# Fitting an antibody to an MmcQ-like protein

Near the end of a helix in the MmcQ-like protein from Rhodobacterales, a charged glutamate sits between an oily isoleucine and a methionine. That helix and the neighbouring loops form the site for this series of antibody Fv variants. All structures and binding effects here are computed, not measured, so they may be mistaken.

Target sequence: MSDPDITALCAALPGASCSQPFGPEADVWKLAGKIFAIVSTMGGGVSVKCRDTETAHLLIEMGRATPAPYLPRGGWVRIMPGTMPPDELAERIATSYAVIRASLPKRLRDQTLA

Starting antibody: VH: QVQLQESGPGLVKPSETLSLTCTVSGFSGSRYGRHWVRQAPGKGLEWLGVILSNGITEYNTPFTSRLTISVDTSKNQFSLKLSSVTAADTAVYYCARTYQGIFEHWGQGTLVTVSS VL: EIVLTQSPDFQSVTPKEKVTITCRASQSVYSQLHWYQQKPDQSPKLLIKHASTLESGIPSRFSGSGSGTDFTLTINSLEAEDAATYYCQQSYEFPWTFGQGTKLEIK

Modelled complex:
Amino acid sequence: MSDPDITALCAALPGASCSQPFGPEADVWKLAGKIFAIVSTMGGGVSVKCRDTETAHLLIEMGRATPAPYLPRGGWVRIMPGTMPPDELAERIATSYAVIRASLPKRLRDQTLA
Amino acid sequence: QVQLQESGPGLVKPSETLSLTCTVSGFSGSRYGRHWVRQAPGKGLEWLGVILSNGITEYNTPFTSRLTISVDTSKNQFSLKLSSVTAADTAVYYCARTYQGIFEHWGQGTLVTVSS
Amino acid sequence: EIVLTQSPDFQSVTPKEKVTITCRASQSVYSQLHWYQQKPDQSPKLLIKHASTLESGIPSRFSGSGSGTDFTLTINSLEAEDAATYYCQQSYEFPWTFGQGTKLEIK
Repeated sequence: MSDPDITALCAALPGASCSQPFGPEADVWKLAGKIFAIVSTMGGGVSVKCRDTETAHLLIEMGRATPAPYLPRGGWVRIMPGTMPPDELAERIATSYAVIRASLPKRLRDQTLA
Repeated sequence: QVQLQESGPGLVKPSETLSLTCTVSGFSGSRYGRHWVRQAPGKGLEWLGVILSNGITEYNTPFTSRLTISVDTSKNQFSLKLSSVTAADTAVYYCARTYQGIFEHWGQGTLVTVSS
Repeated sequence: EIVLTQSPDFQSVTPKEKVTITCRASQSVYSQLHWYQQKPDQSPKLLIKHASTLESGIPSRFSGSGSGTDFTLTINSLEAEDAATYYCQQSYEFPWTFGQGTKLEIK
């Protein structure tokens, strides 16, 4: 999956917004102010939040991901180009969005497409 | 600095269970795949299976009914049991550890001969 | 299951020559392909990880290339100590698999 494909996946998620708070080398995707993905504009992959910390550790253990560079707390991984199939990558992005949406107050969750 | 060492009987009778233990020494954390790989005399490497840090196992297809890989974290050991062995199971058995999909550490290997 | 097919099975080579070993996967493994060297009576030793990254401590005469289904291990200016069997291994999906091996001998 190319960088344009990752961008399209993030942009299609309800309520998603993008900015570059760390400069032009990374696109930061947010839902209601909370990050759900960081996409490298320099070919460094995409950082996403896993369903839980254990999943993040297993992905790293199996070589499907590496530790996320900007997100020091557990649960986040970076997926480099060529480490998993495109449909699996799309599922990882969707899961990160869902985890972040679930963490929002009910009012904000109800404003996103259920 | 991390060392793996296989131990167990070198001779097993046909139809019995081959049982090996891998003892890990040296410090390097806890998040690794723990694998068994074998090599029949004069043949190539054959992946047998793995136990992941969360206890999930994956076994190579021919071994799904005969193979058990388990871990004893209190002893820093992991084990292989292969039931109903035949002469075809004669091989050097290696334990190995992976991080990020790469076999970085291997035991020295132990020959197990299946003979009546 | 992903089958890795190496070529050649065996090669007798003269020191200082360039040696090329190929590994072909039955389906894409992207860059999740690694190369190991095994000398007689020894455990395998990692040479190349993720198709092209040289492992620390491995001589620079070794290099790897490829992605997807076609991969190459190259030994530039072969040394006598490089006589060994070489294996490719994929970590893309379970069951993990090895190629059948390529044995290099020195003339």

Numbering runs sequentially along each chain, without an antibody scheme. The glutamate is the target's Glu61. The starting antibody is the current lead until a variant beats it.

## Round 1: light-chain Tyr92Trp + Phe94Tyr

Light-chain Tyr92 rests on target Pro85 and makes a backbone hydrogen bond with Arg64, while Phe94 lies against target Met62. What do larger aromatics do?

Prediction: The pair is expected to weaken binding. No reliable binding arrangement emerges, so contacts cannot explain why.

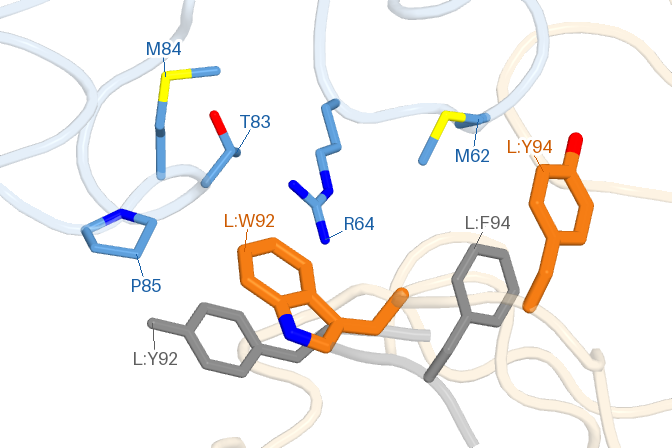
Light-chain Tyr92Trp + Phe94Tyr, with old side chains in gray, new ones in orange, and target residues including Met62, Arg64 and Pro85 in blue. In every panel, a dashed line is a polar contact in that particular model; only those that persist from model to model count as bonds in the text.

## Round 2: heavy-chain Leu52Thr + Gly101Val

Heavy-chain Leu52 leans on target Glu61 and Met62, and Gly101 skims the same stretch. How do two beta-branched replacements fare?

Prediction: By the model, this variant is far less likely to bind, and its placement is uncertain. Threonine may offer too little hydrophobic surface, or valine may crowd the helix end.

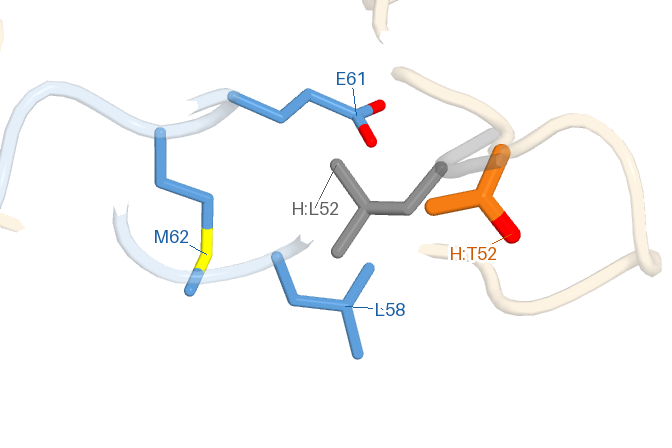
Heavy-chain Leu52Thr, overlaid on the earlier design's pose, beside target Leu58, Glu61 and Met62.

## Round 3: light-chain Ser31Gly + Tyr92His

Light-chain Ser31 grazes target Gly82, while Tyr92 meets target Arg64 and Pro85. What if both shrink?

Prediction: Modelled binding is about unchanged, so the current lead stays. Gly31 gains a backbone hydrogen bond with target Gly82, while His92 keeps Arg64 but loses Pro85. Gain and loss may cancel.

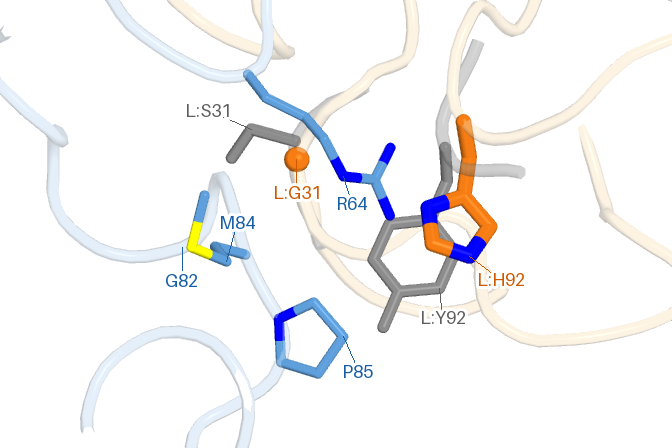
Light-chain Ser31Gly + Tyr92His near target Arg64, Gly82 and Pro85.

## Round 4: light-chain Tyr30Leu + Ser91Asp

Light-chain Tyr30 covers target Gly82, and Ser91 brushes target Met62. What happens with leucine and aspartate?

Prediction: Binding is predicted to weaken sharply, with no dependable pose. Burying a charge near methionine could be costly, though the lost ring might also matter.

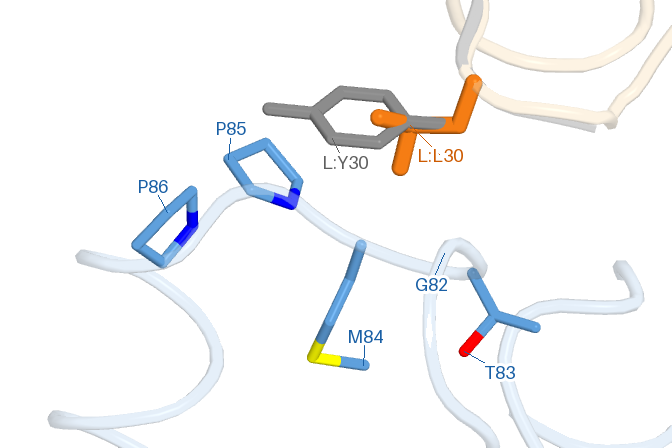
Light-chain Tyr30Leu, overlaid on the earlier design's pose, beside target Gly82 through Pro86.

## Round 5: heavy-chain Tyr32Phe + light-chain Ser31Ile

Heavy-chain Tyr32 only just reaches target Glu61, as light-chain Ser31 does target Gly82. Does making both more hydrophobic matter?

Prediction: The variant is about as likely to bind, by the model, and is not kept. Ile31 settles against target Thr83, while Phe32 remains marginal.

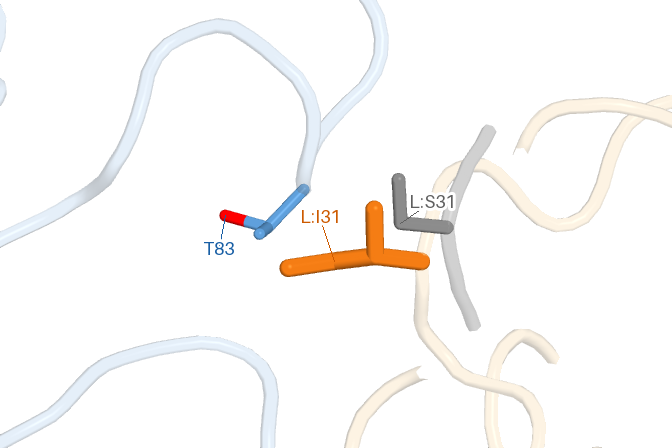
Light-chain Ser31Ile beside target Thr83.

## Round 6: heavy-chain Asn54Gly

Heavy-chain Asn54 sits against target Leu58. What does removing its side chain do?

Prediction: The mutation is predicted to weaken binding and leaves the pose unresolved. Glycine may make this antibody loop too flexible.

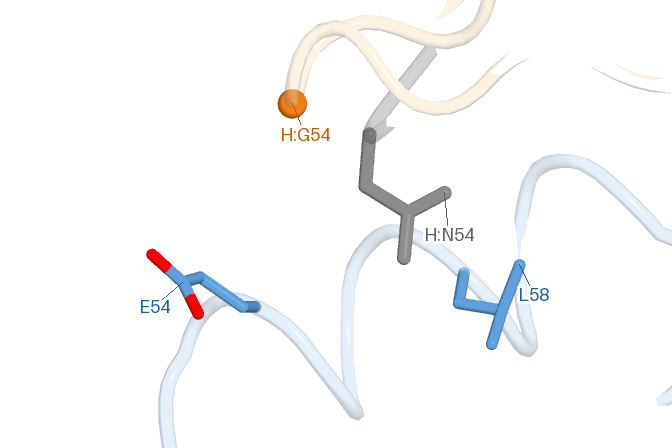
Heavy-chain Asn54Gly near target Glu54 and Leu58.

## Round 7: heavy-chain Ser53Arg + light-chain Gln32Ser

Heavy-chain Ser53 hydrogen-bonds to target Glu61, and light-chain Gln32 skirts target Gly63 and Thr83. What if the first grows and the second shrinks?

Prediction: Computed binding holds steady, and the current lead remains. Arg53 forms a salt bridge with target Glu54 and lies along His57. It gives up Glu61, but heavy-chain Thr98 and Gly101 now hydrogen-bond there, perhaps compensating.

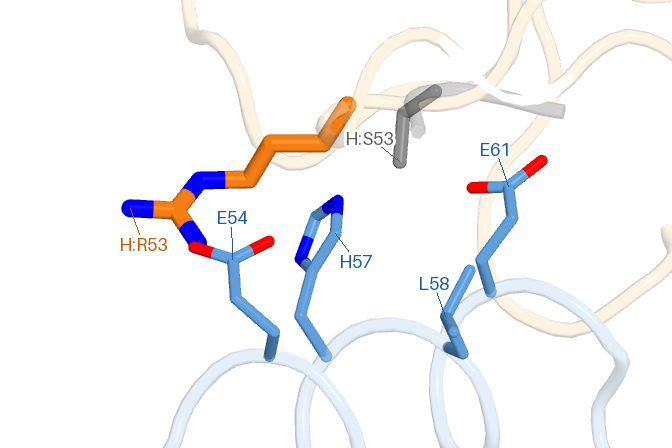
Heavy-chain Ser53Arg with target Glu54, His57 and Glu61.

## Round 8: heavy-chain Asn54Ser + light-chain Ser31Ile

Heavy-chain Asn54 contacts target Leu58, while light-chain Ser31 hardly reaches target Gly82. How do serine and isoleucine compare?

Prediction: Together they are predicted to strengthen binding, and the variant becomes the current lead. Ile31 meets target Thr83 and bonds backbone to backbone with Gly82. Light-chain Tyr30, Gln32 and Tyr92 gain contacts too, while heavy-chain Ser54 merely grazes target Glu54. A closer light-chain fit may be the reason, but Ser31Ile brings no gain in round 5's pairing, so neither mutation earns sole credit.

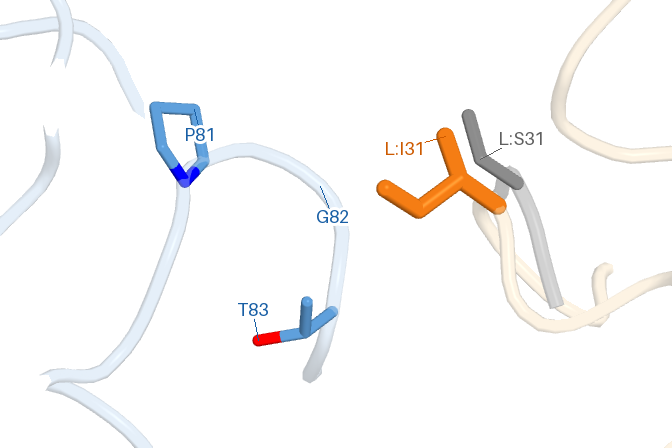
Light-chain Ser31Ile beside target Pro81, Gly82 and Thr83.

## Round 9: heavy-chain Leu52Arg + light-chain Gln32Lys

Heavy-chain Leu52 rests on target Glu61, and light-chain Gln32 hydrogen-bonds to the target backbone at Gly63 and Thr83. How do positive charges fare here?

Prediction: Binding becomes much less likely, by the model, with no convincing complex. Despite the nearby glutamate, stripping water from these charges may cost more than it returns.

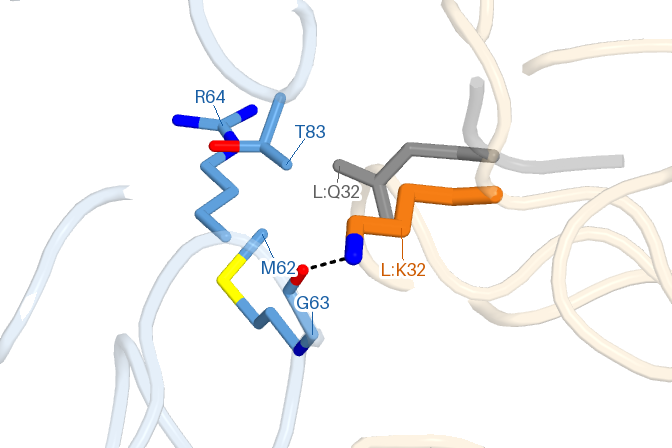
Light-chain Gln32Lys near target Gly63, Arg64 and Thr83.

## Round 10: light-chain Ser91Asn

Light-chain Ser91 makes only glancing contact with target Met62. What does a neutral amide change?

Prediction: This single mutation is predicted to strengthen binding and joins the current lead. Asn91 still hardly meets Met62, so its own contacts don't explain the gain. The effect may be indirect: heavy-chain Leu52 picks up target Met62, and heavy-chain Gln100 replaces Tyr99 against target Ile60.

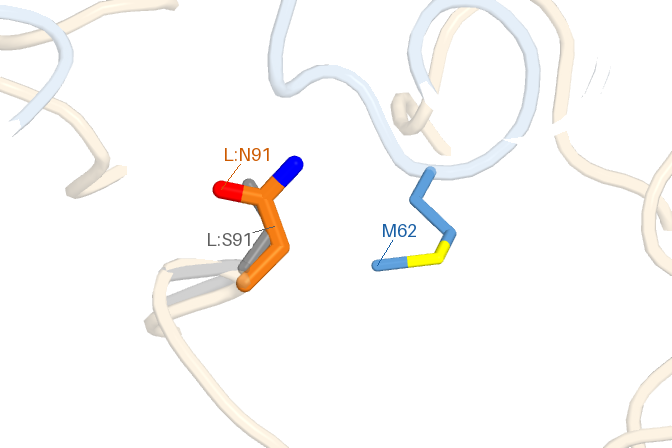
Light-chain Ser91Asn beside target Met62.

## Round 11: heavy-chain Leu52Phe + light-chain Gln32Leu

Heavy-chain Leu52 touches target Glu61 and Met62, while light-chain Gln32 hydrogen-bonds to the backbone of target Gly63. What comes of adding hydrophobic surface?

Prediction: The variant is more likely to bind, by the model, and takes over as the current lead. Phe52 spans target Leu58, Glu61 and Met62, and Leu32 nestles against target Thr83. Heavy-chain Arg31 gains a salt bridge with Glu61, and heavy-chain Ile56 reaches Leu58. Better burial of nonpolar surface plausibly helps, though the mutations' shares are unknown.

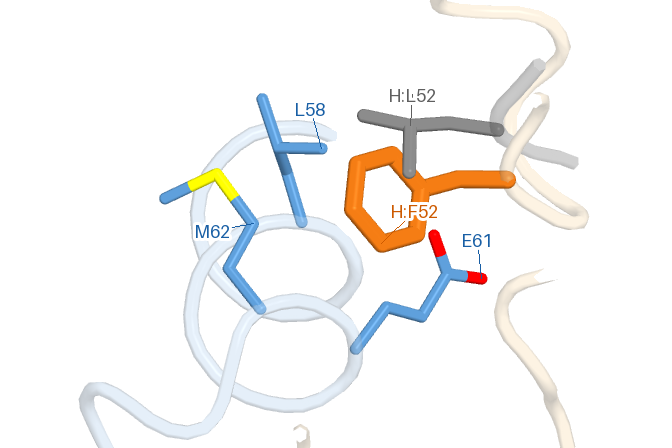
Heavy-chain Leu52Phe with target Leu58, Glu61 and Met62.

## Round 12: heavy-chain Phe52Tyr + light-chain Tyr30Leu

Heavy-chain Phe52 covers target Leu58, Glu61 and Met62, and light-chain Tyr30 lies on target Met84 and Pro85. What if one gains a hydroxyl and the other loses its ring?

Prediction: Little change in binding is expected, and neither mutation is kept. Tyr52 retains the same partners, while Leu30 runs along target Gly82 through Pro85. This tolerance hints that aspartate is the trouble in round 4, although the background differs.

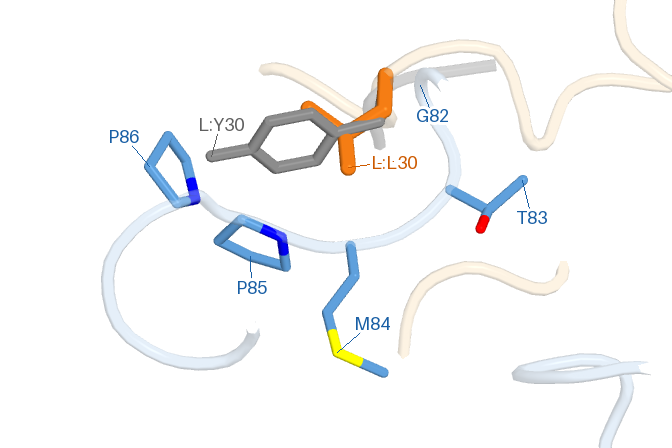
Light-chain Tyr30Leu beside target Gly82 through Pro86.

## Round 13: heavy-chain Gly101Leu + light-chain Leu32Val

Heavy-chain Gly101 shares a backbone hydrogen bond with target Glu61, and light-chain Leu32 contacts target Thr83. What does redistributing bulk do?

Prediction: It is predicted to weaken binding greatly, and no trustworthy pose results. As in round 2, a side chain at position 101 may obstruct the backbones' close approach, though neither round isolates it.

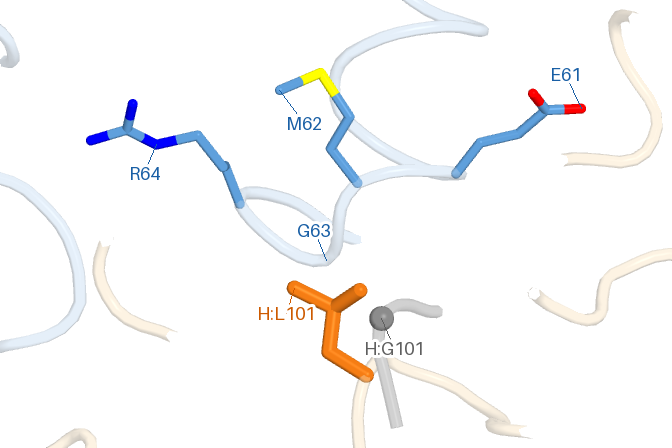
Heavy-chain Gly101Leu near target Glu61 through Arg64.

## Round 14: heavy-chain Ser54Arg + light-chain Tyr30His

Heavy-chain Ser54 skims target Glu54, Leu58 and Glu61, while light-chain Tyr30 covers target Met84 and Pro85. How do arginine and histidine fit?

Prediction: By the model, the pair makes binding less likely. Arg54 only brushes target Glu54 and His57, and His30 trades target Met84 for Gly82. Heavy-chain Arg31 loses its salt bridge with Glu61, which may contribute.

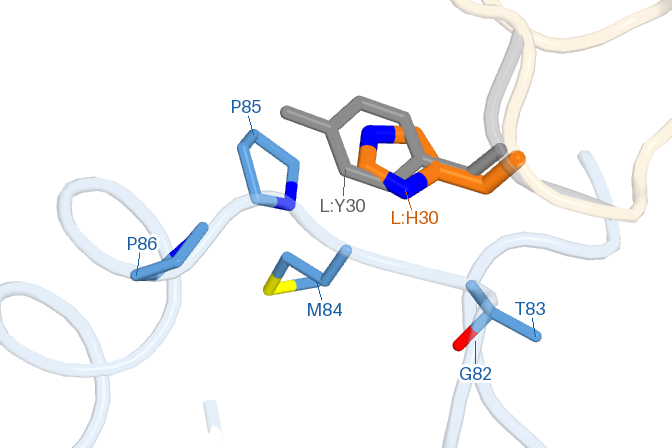
Light-chain Tyr30His with target Gly82 through Pro86.

## Round 15: light-chain Tyr30Phe

Light-chain Tyr30 presses on target Met84 and Pro85. Does its hydroxyl matter?

Prediction: Modelled binding stays level, so the current lead stands. Phe30 keeps both partners and adds target Gly82, suggesting the hydroxyl is dispensable.

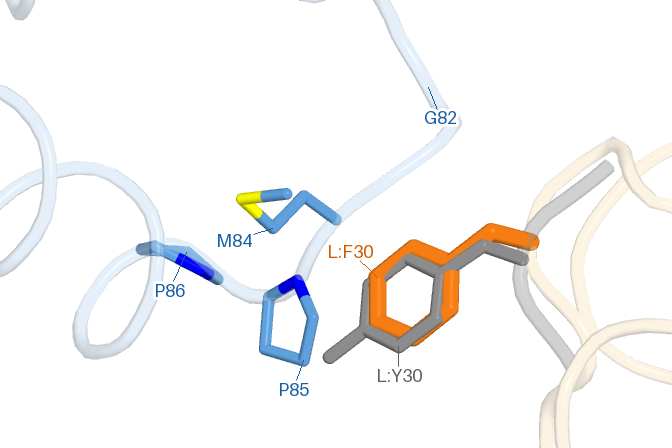
Light-chain Tyr30Phe near target Gly82, Met84 and Pro85.

## Round 16: light-chain Tyr30Arg + Trp96Leu

Light-chain Tyr30 meets target Met84 and Pro85, and Trp96 lies against target Met62. What follows from replacing both aromatics?

Prediction: Binding is expected to weaken substantially. Arg30 reaches the target's N-terminus and forms a salt bridge with Asp3, but Leu96 has no steady partner, and heavy-chain Arg31 loses its salt bridge with target Glu61. New contacts at the rim apparently cannot repay losses at the centre.

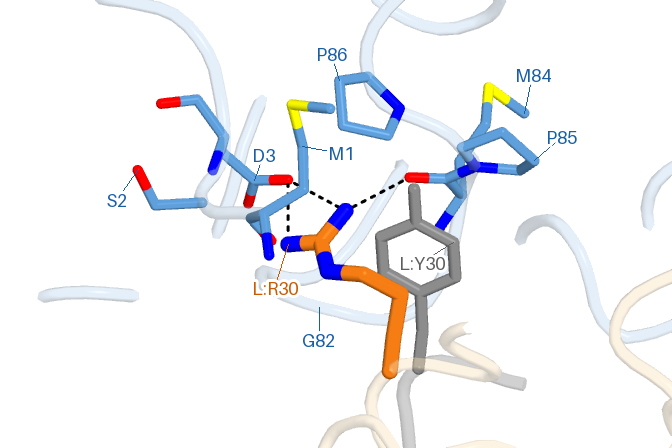
Light-chain Tyr30Arg with target Met1, Ser2, Asp3 and Met84.

## Round 17: heavy-chain Phe52Ile

Heavy-chain Phe52 stretches across target Leu58, Glu61 and Met62. How does a branched hydrophobic residue compare?

Prediction: This variant is less likely to bind, by the model. Ile52 only grazes those residues, and heavy-chain Ile56 loses target Leu58. The ring's reach seems to matter beyond hydrophobicity alone.

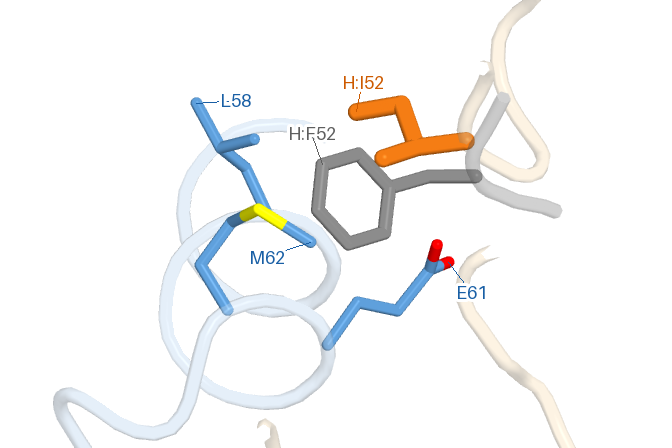
Heavy-chain Phe52Ile beside target Leu58, Glu61 and Met62.

## Round 18: heavy-chain Gly101Leu + light-chain Trp96Asp

Heavy-chain Gly101 hydrogen-bonds to the backbone of target Glu61, and light-chain Trp96 flanks target Met62. What do leucine and aspartate do here?

Prediction: They are predicted to weaken binding severely, leaving no clear pose. Crowding at the helix end, a charge beside methionine, or both could be responsible.

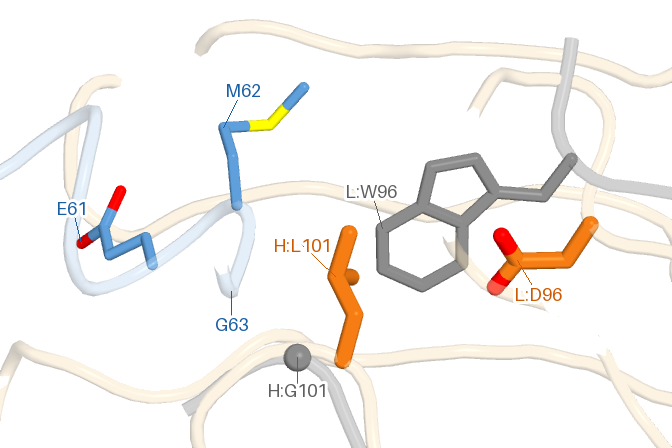
Heavy-chain Gly101Leu + light-chain Trp96Asp near target Glu61, Met62 and Gly63.

## What this target wants

The best design is the current lead from round 11, carrying heavy-chain Leu52Phe + Asn54Ser and light-chain Ser31Ile + Gln32Leu + Ser91Asn. By the model, it is far more likely to bind than the start, and its interface is confidently predicted.

Final antibody: VH: QVQLQESGPGLVKPSETLSLTCTVSGFSGSRYGRHWVRQAPGKGLEWLGVIFSSGITEYNTPFTSRLTISVDTSKNQFSLKLSSVTAADTAVYYCARTYQGIFEHWGQGTLVTVSS VL: EIVLTQSPDFQSVTPKEKVTITCRASQSVYILLHWYQQKPDQSPKLLIKHASTLESGIPSRFSGSGSGTDFTLTINSLEAEDAATYYCQQNYEFPWTFGQGTKLEIK

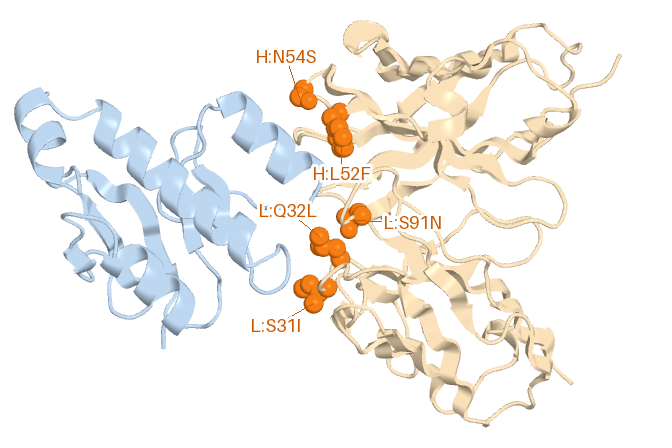
The whole final complex, with the target pale blue, the antibody pale orange and side chains that differ from the start as orange spheres.

The predictions favor aromatic rings around target Met62, supplied by heavy-chain Phe52 and light-chain Phe94 and Trp96. Tyrosine also appears acceptable at heavy-chain 52. Target Glu61 takes a salt bridge from heavy-chain Arg31 and a backbone hydrogen bond from heavy-chain Gly101.

Along the target loop from Gly82 to Pro85, they favor hydrophobic light-chain residues: Ile31, Leu32, Tyr92, and tyrosine, phenylalanine or leucine at position 30. Small, neutral polar residues suit heavy-chain 54 and light-chain 91, with serine and asparagine respectively in the best design.

The clearest things to avoid are isoleucine at heavy-chain 52 and glycine at heavy-chain 54, each tested alone. On the less certain evidence of paired mutations, the predictions also favor keeping heavy-chain Gly101 and light-chain Trp96, and keeping charges away from target Met62.